# Substitutions in a nanobody against a BrnT family toxin

The target is a BrnT family toxin from Coriobacteriales, possibly a single domain of the protein.

Target sequence: MKEDYEFEWDSEKAKTNSHKHGISFPEAETIWDDPQALEVHLVSDPEDRWAIIGRTAKDCYLTAIFTWRDSRIRIISARKSTKKEIDSYEKYQ

Starting nanobody, numbered sequentially along the chain: QVQLVESGGGLVQAGGSLKVSCAASGRTVDDLDMAWFRQAPGKEREFVSGIYFFGDTDYADSVKGRFTISRDNTKNTVSLQMDSLKPEDTAVYYCAAREPQRTGGGVPVPFDYWGQGTQVTVSS

Modelled complex:
């Protein structure tokens, strides 16, 4: 059974992200359903952040930057994964 | 074990440029998360820039647009090109590394390997 995550985001950042990257945050939520997703810690200053590299429900590779707010995932940005990110996703299985 | 040795520090006038380098041994730099930290006298060590095993880079707000991190897998080095230097960039610059870890549940990962540092001094 896939985990049931709760998501949040700033509505203005979601609009900016969609304009800049063509990716909606609701689409990015589906990365967390990818059992092969690669989640890694980013250097924290001032707030801990994480990257997740994975496939969406539409079978596209996306990279999302997020943080935790209690038990909720706060999406900060989402974009198409780079070739290096995809290579890493495949390598670190 | 990973050993890190910094080089390239020195004295430079404000507005100038300097490149610091970190030679790694024991592991290939593209298999680690690598970062630069700095520490000025009387201040806490602070993050400057990082390059993650998956290729992405990160920068502290105070250095964005002026500093560029890169790695050279042939020489097994990570470098920090520092342009438009300011007196407040004066610090000992430390190279740091950590093992990449798949994470979950929001657990931060510290840096475990540190170099001895190289001094960068920017005069007015």
């Amino acid at each position: 059974m896939k985990e049931d995550y709760e998501f949040e985001w700033d509505s203005e950042k979601a609009k900016t992200n969609s304009h800049k990257h063509g990716i909606s945050f609701p689409e990015a939520e589906t990365i967390w359903d990818d059992p092969q997703a690669l989640e890694v810690h980013l250097v924290s200053d001032p707030e801990d952040r994480w990257a997740i590299i994975g496939r969406t429900a539409k079978d596209c590779y996306l990279t999302a930057i997020f943080t935790w707010r209690d038990s909720r995932i706060r999406i900060i940005s989402a974009r198409k994964s780079t070739k290096k990110e995809i290579d890493s996703y495949e390598k670190y299985q | 074990q990973v050993q890190l040795v910094e080089s390239g520090g020195g004295l430079v006038q404000a507005g100038g440029s300097l490149k610091v380098s970190c030679a790694a041994s024991g592991r290939t730099v593209d298999d680690l998360d690598m970062a630069w930290f700095r520490q000025a006298p009387g201040k806490e060590r602070e993050f400057v820039s990082g390059i993650y095993f998956f290729g992405d880079t990160d920068y502290a707000d105070s250095v964005k647009g002026r500093f560029t991190i890169s790695r050279d897998n042939t020489k097994n080095t990570v470098s920090l090109q520092m342009d438009s230097l300011k007196p407040e960039d004066t610090a000992v610059y430390y190279c740091a590394a950590r093992e990449p870890q798949r994470t979950g549940g929001g657990v931060p990962v510290p840096f475990d390997y540190w170099g001895q540092g190289t001094q960068v001094t920017v005069s007015s």

Every structure and binding outcome here is a computational prediction, and none has been measured.

## Step 1: F53V

Introduce F53V and what you get is a decline in predicted binding. Phe53, in CDR2, lies against the target's Val40, Ser88 and Tyr92, bridging a strand and the C-terminal region. Valine only grazes Lys84, Ser88 and Tyr92, so the ring probably supplies a reach and flat surface that valine lacks. The starting sequence remains the working design.

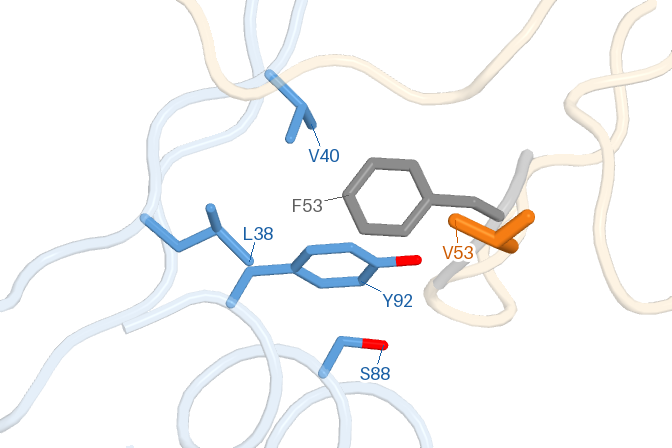
F53V, with the old side chain in gray, the new one in orange, and target residues Leu38, Val40, Ser88 and Tyr92 in blue. Throughout, dashed lines are the polar contacts of just the one model drawn; the text follows the consensus of the predictions, so the two can differ.

## Step 2: P108R

The prediction for P108R places it above the working design. Pro108, in CDR3, rests against the target's His41 and Asp48. Arginine keeps both contacts and adds a salt bridge to Asp48, while the binder's neighboring Val107 gains a backbone hydrogen bond to the target's Trp50. Pairing with the carboxylate is a likely source of the gain, perhaps helped by releasing proline's backbone constraint. P108R is carried forward.

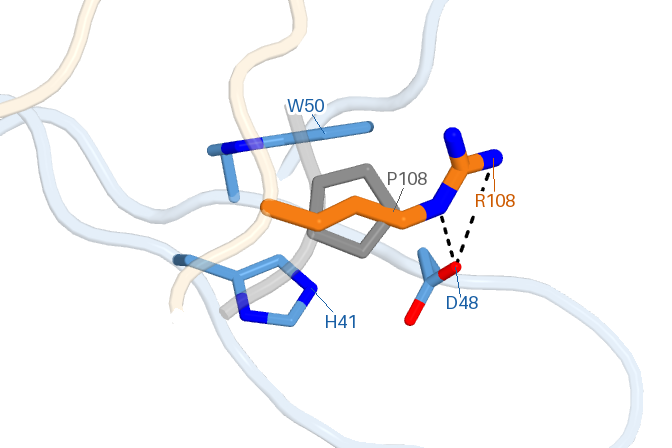
P108R beside the target's His41, Asp48 and Trp50.

## Step 3: V109Y

One would expect the V109Y variant to bind far more weakly than the working design. Val109, in CDR3, touches the target's His41 and hydrogen-bonds to it through its backbone. Tyrosine still touches the histidine, but the hydrogen bond is gone, suggesting that the ring displaces the main chain. Val109 stays.

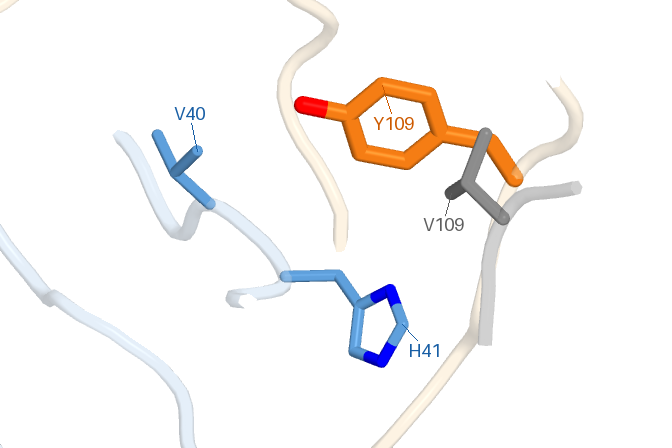
V109Y with the target's Val40 and His41.

## Step 4: T103I

With T103I, the binder's modelled hold on the target loosens. Thr103, in CDR3, pairs backbone to backbone with the target's strand residue Glu39 and makes further hydrogen bonds to it. Isoleucine keeps only the backbone pairing and presses against Glu39, Val40 and His41, while the binder's Val109 loses its hydrogen bond to His41. The extra bulk may crowd the loop where it meets the strand, and threonine is retained.

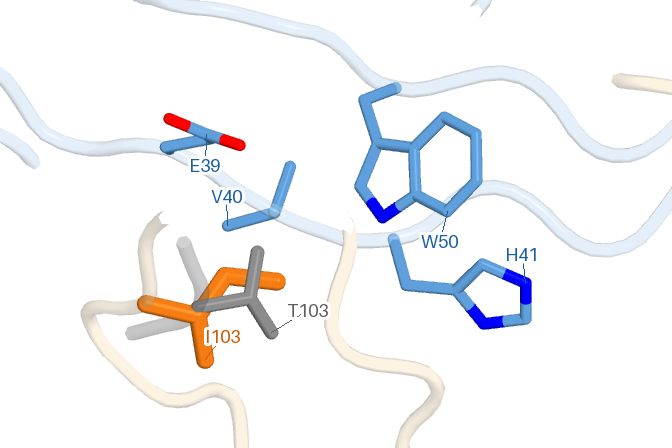
T103I among the target's Glu39, Val40, His41 and Trp50.

## Step 5: T103K

Put in T103K and predicted binding declines. Lysine might look like a partner for the target's Glu39, but it gives up threonine's hydrogen bonds to that residue and lies against the target's Trp32 and Ile52 instead.

The whole pose shifts. The binder's Asp30 gains a salt bridge to the target's Lys91, but its Phe53 and Phe54 lose the target's Tyr92 and Leu42, respectively. A long side chain apparently cannot fit while the strand pairing holds, so Thr103 stays.

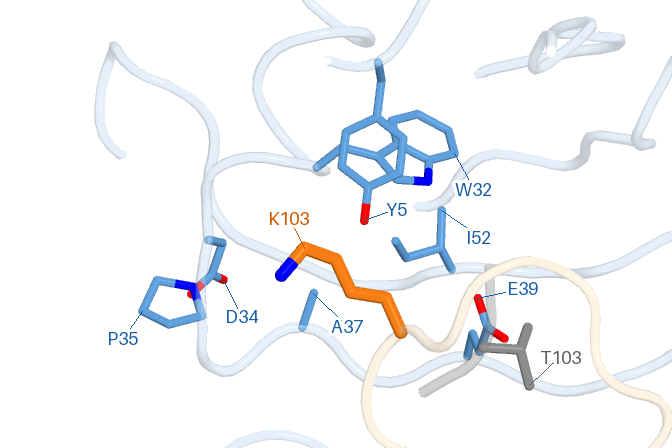
T103K, with the old binder laid onto the new pose, showing the target's Tyr5, Trp32, Asp34, Pro35, Ala37, Glu39 and Ile52.

## Step 6: V109G

Modelled against the target, V109G falls far below the working design. The complex cannot be placed reliably, so there are no new contacts to read. Glycine removes the side chain that meets the target's His41 and makes the backbone more flexible. Taken with the tyrosine result, this suggests that valine is well sized to hold the loop against the histidine, and it is kept.

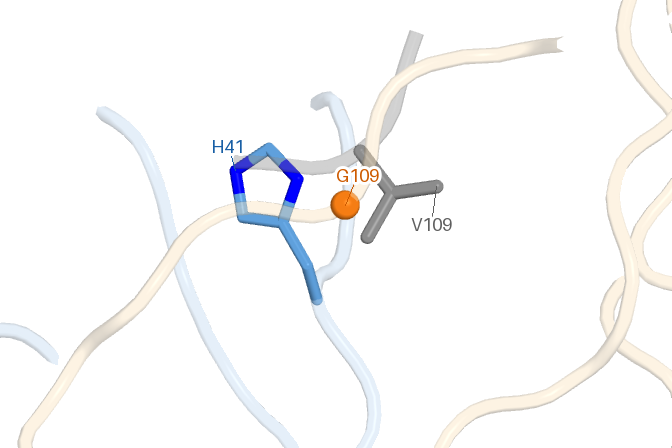
V109G next to the target's His41.

## Step 7: R108K

The R108K variant is expected to bind about as tightly as the working design. Lysine reproduces arginine's contacts with the target's His41 and Asp48, including the salt bridge. What seems to count is a positive charge on a long arm, whichever group carries it. Arg108 remains.

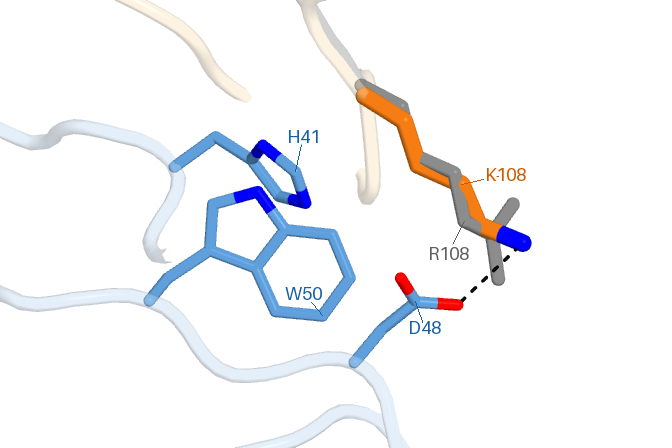
R108K with the target's His41, Asp48 and Trp50.

## Step 8: F53L

With F53L, the predicted hold loosens sharply. In the working design, Phe53 spans the target's Leu38, Val40, Ser88 and Tyr92, whereas leucine yields no dependable model of the complex. Both aliphatic replacements fall short, which points to a need for the ring, although the contacts do not explain why leucine costs so much. Phe53 stays.

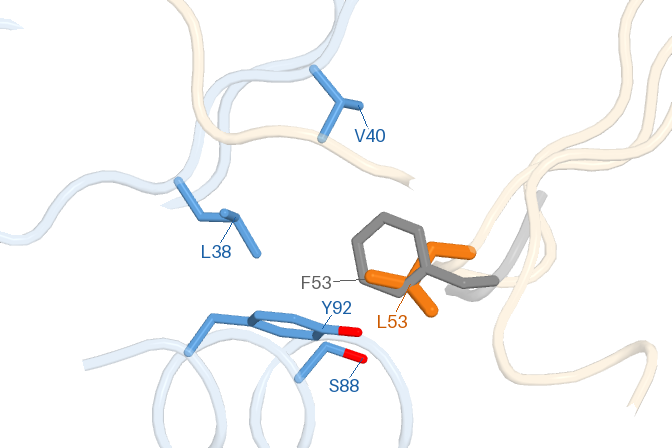
F53L facing the target's Leu38, Val40, Ser88 and Tyr92.

## Step 9: F54Q

Introduce F54Q and the result is a large drop in predicted binding. Phe54, in CDR2, sits against the target's Val40, Leu42 and Glu85, a largely nonpolar patch between strand and helix. The glutamine variant's pose is too uncertain to interpret, but burying an amide there without hydrogen-bond partners would plausibly be costly. The substitution is dropped.

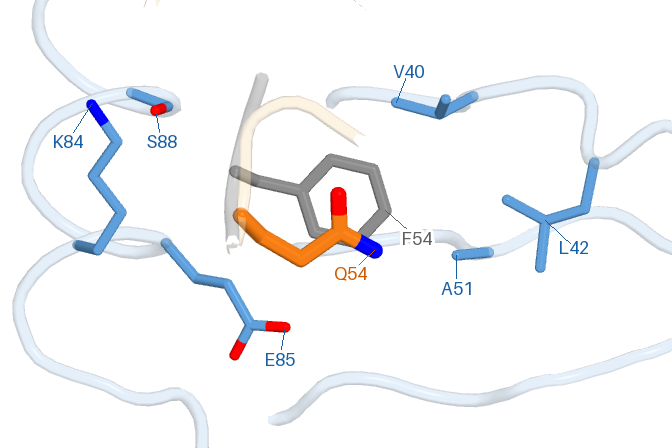
F54Q with the target's Val40, Leu42, Ala51, Lys84, Glu85 and Ser88.

## Step 10: D58S

The prediction puts D58S roughly level with the working design. Asp58, in CDR2, forms a salt bridge with the target's Arg49, and serine trades it for a hydrogen bond to the backbone of the target's Val43. Either the two interactions are worth about the same or neither contributes much. Asp58 is left in place.

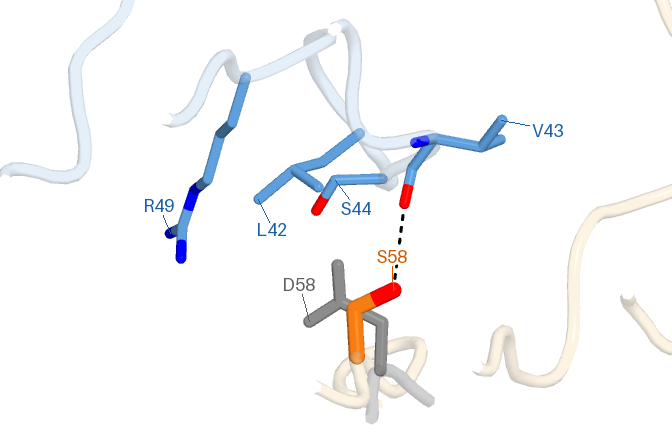
D58S near the target's Leu42, Val43, Ser44 and Arg49.

## Step 11: F54I

One would expect F54I to bind more tightly than the working design. Where phenylalanine meets the target's Val40, Leu42 and Glu85, isoleucine settles against its Ile53 and Ser88. The binder's Phe53 gives up Ser88, and its framework residue Phe47 picks up the target's Asp45.

Read alongside the glutamine result, this suggests that the site needs a hydrophobic side chain and that a compact, branched one fits better than a ring. F54I joins P108R in the working design.

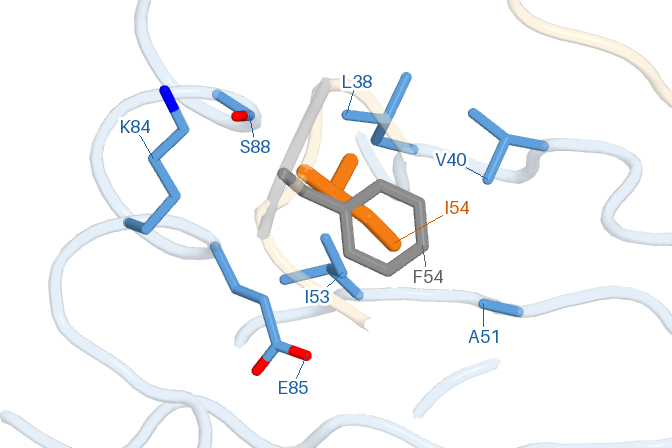
F54I among the target's Leu38, Val40, Ala51, Ile53, Lys84, Glu85 and Ser88.

## Step 12: T103I with Ile54 in place

With T103I on this new background, the modelled hold again loosens. Isoleucine keeps the backbone pairing with the target's Glu39 and leans on Glu39 and Val40, but threonine's additional hydrogen bond is lost, as is the one from the binder's Gly104 to Glu39. New contacts from CDR2 to the target's Lys84 and Ser44 evidently do not compensate. The repeated result supports crowding as an explanation, and Thr103 stays.

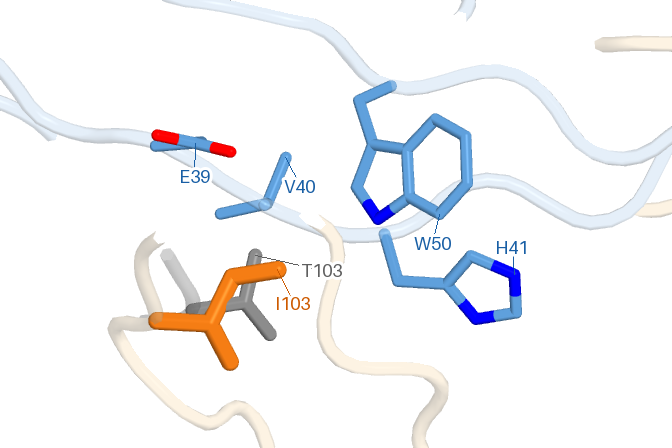
T103I in the Ile54 design, with the target's Glu39, Val40, His41 and Trp50.

## Step 13: R102G

Make the R102G substitution and predicted binding falls steeply. Arg102, in CDR3, hydrogen-bonds to the backbones of the target's Ala37 and Tyr92 and lies along its Leu38. Glycine merely brushes Leu38 and Glu39, and the binder's Gly104 loses its bond to Glu39. Arginine probably anchors the loop by tying together two separate segments of the target, and glycine's flexibility may add to the loss. Arg102 is retained.

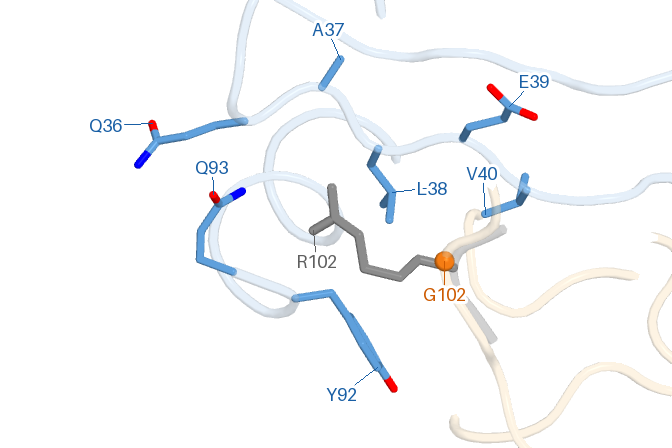
R102G with the target's Gln36 through Val40, Tyr92 and Gln93.

## Step 14: D56L

In the computed comparison, D56L comes out above the working design. Asp56, in CDR2, forms a salt bridge with the target's Arg79, but it also sits against the negatively charged Glu85. Leucine makes only light contact with those two and with the target's Leu42, Ala51 and Ile65. Elsewhere, the binder's Phe53 gains contact with the target's Leu38, and its Asp58 loses the bridge to Arg49.

With so little close packing by leucine, the gain may come mainly from removing a carboxylate from beside Glu85 and a nonpolar patch. D56L is carried forward.

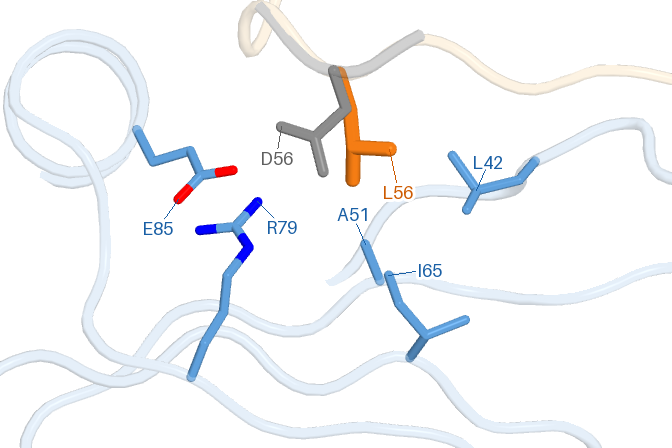
D56L near the target's Leu42, Ala51, Ile65, Arg79 and Glu85.

## Step 15: G105D

The G105D variant is expected to bind about as well as the working design. Gly105, in CDR3, only skims the target's Glu39 and Trp68. Aspartate comes near the target's Glu3, another negative charge, with no evident penalty, probably because this part of the loop is peripheral and solvated. Gly105 stays.

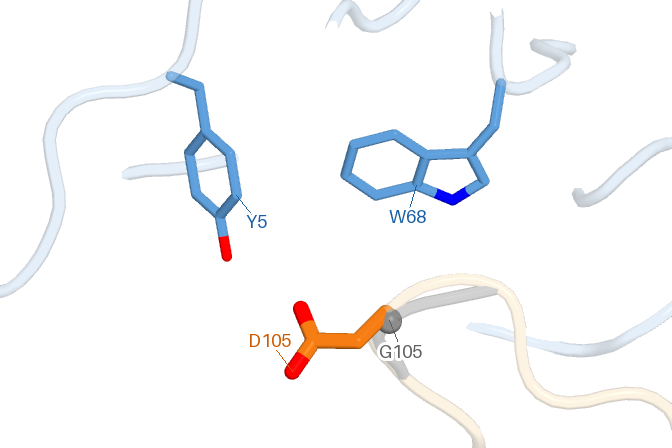
G105D with the target's Tyr5 and Trp68.

## Step 16: T103A

With T103A, the predicted hold is essentially unchanged. Alanine keeps the backbone pairing with the target's Glu39 and tucks against its Val40 and His41. Threonine's other hydrogen bonds to Glu39 disappear, along with the one from the binder's Gly104, so these look dispensable. That makes size a likelier explanation than a missing hydroxyl for the isoleucine and lysine results. Thr103 is kept.

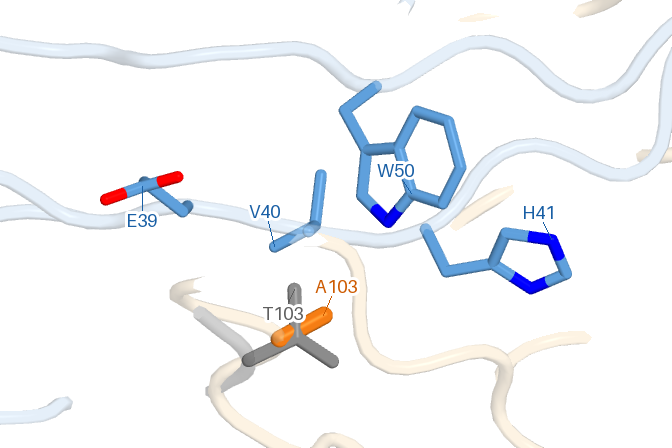
T103A beside the target's Glu39, Val40, His41 and Trp50.

## The design with F54I, D56L and P108R

The best design of the run carries F54I, D56L and P108R. It is predicted to bind far better than the starting nanobody, and its interface is modelled with confidence.

Final sequence: QVQLVESGGGLVQAGGSLKVSCAASGRTVDDLDMAWFRQAPGKEREFVSGIYFIGLTDYADSVKGRFTISRDNTKNTVSLQMDSLKPEDTAVYYCAAREPQRTGGGVRVPFDYWGQGTQVTVSS

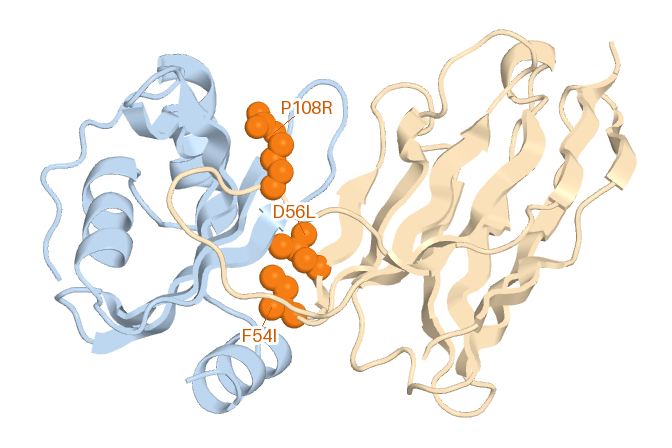
The whole final complex, with the target in pale blue, the binder in pale orange and the side chains that differ from the start as orange spheres.

## What this target wants from a binder

The predictions favor a CDR3 lying closely along the target's strand around Glu39 and His41. On the binder, that means arginine at 102 to reach the backbones of the target's Ala37 and Tyr92, a small residue at 103 to pair with Glu39, and valine at 109 beside His41. Either arginine or lysine at 108 serves to meet the target's Asp48.

In CDR2, they favor a hydrophobic face. Phenylalanine at 53 covers the target's Leu38, Val40 and Tyr92, isoleucine at 54 fits against its Val40, Ile53 and Ser88, and leucine at 56 is preferred to aspartate near its Glu85. Binder positions 58 and 105 tolerate the substitutions tried.

The changes to avoid, by these predictions, are losing the ring at 53, putting a polar amide at 54, removing the side chain at 102, adding bulk at 103, and making 109 much larger or smaller. A salt bridge is best judged by its surroundings: the one to the target's Asp48 accompanies a predicted gain, the one to Arg49 appears replaceable, and the one to Arg79 is worth giving up.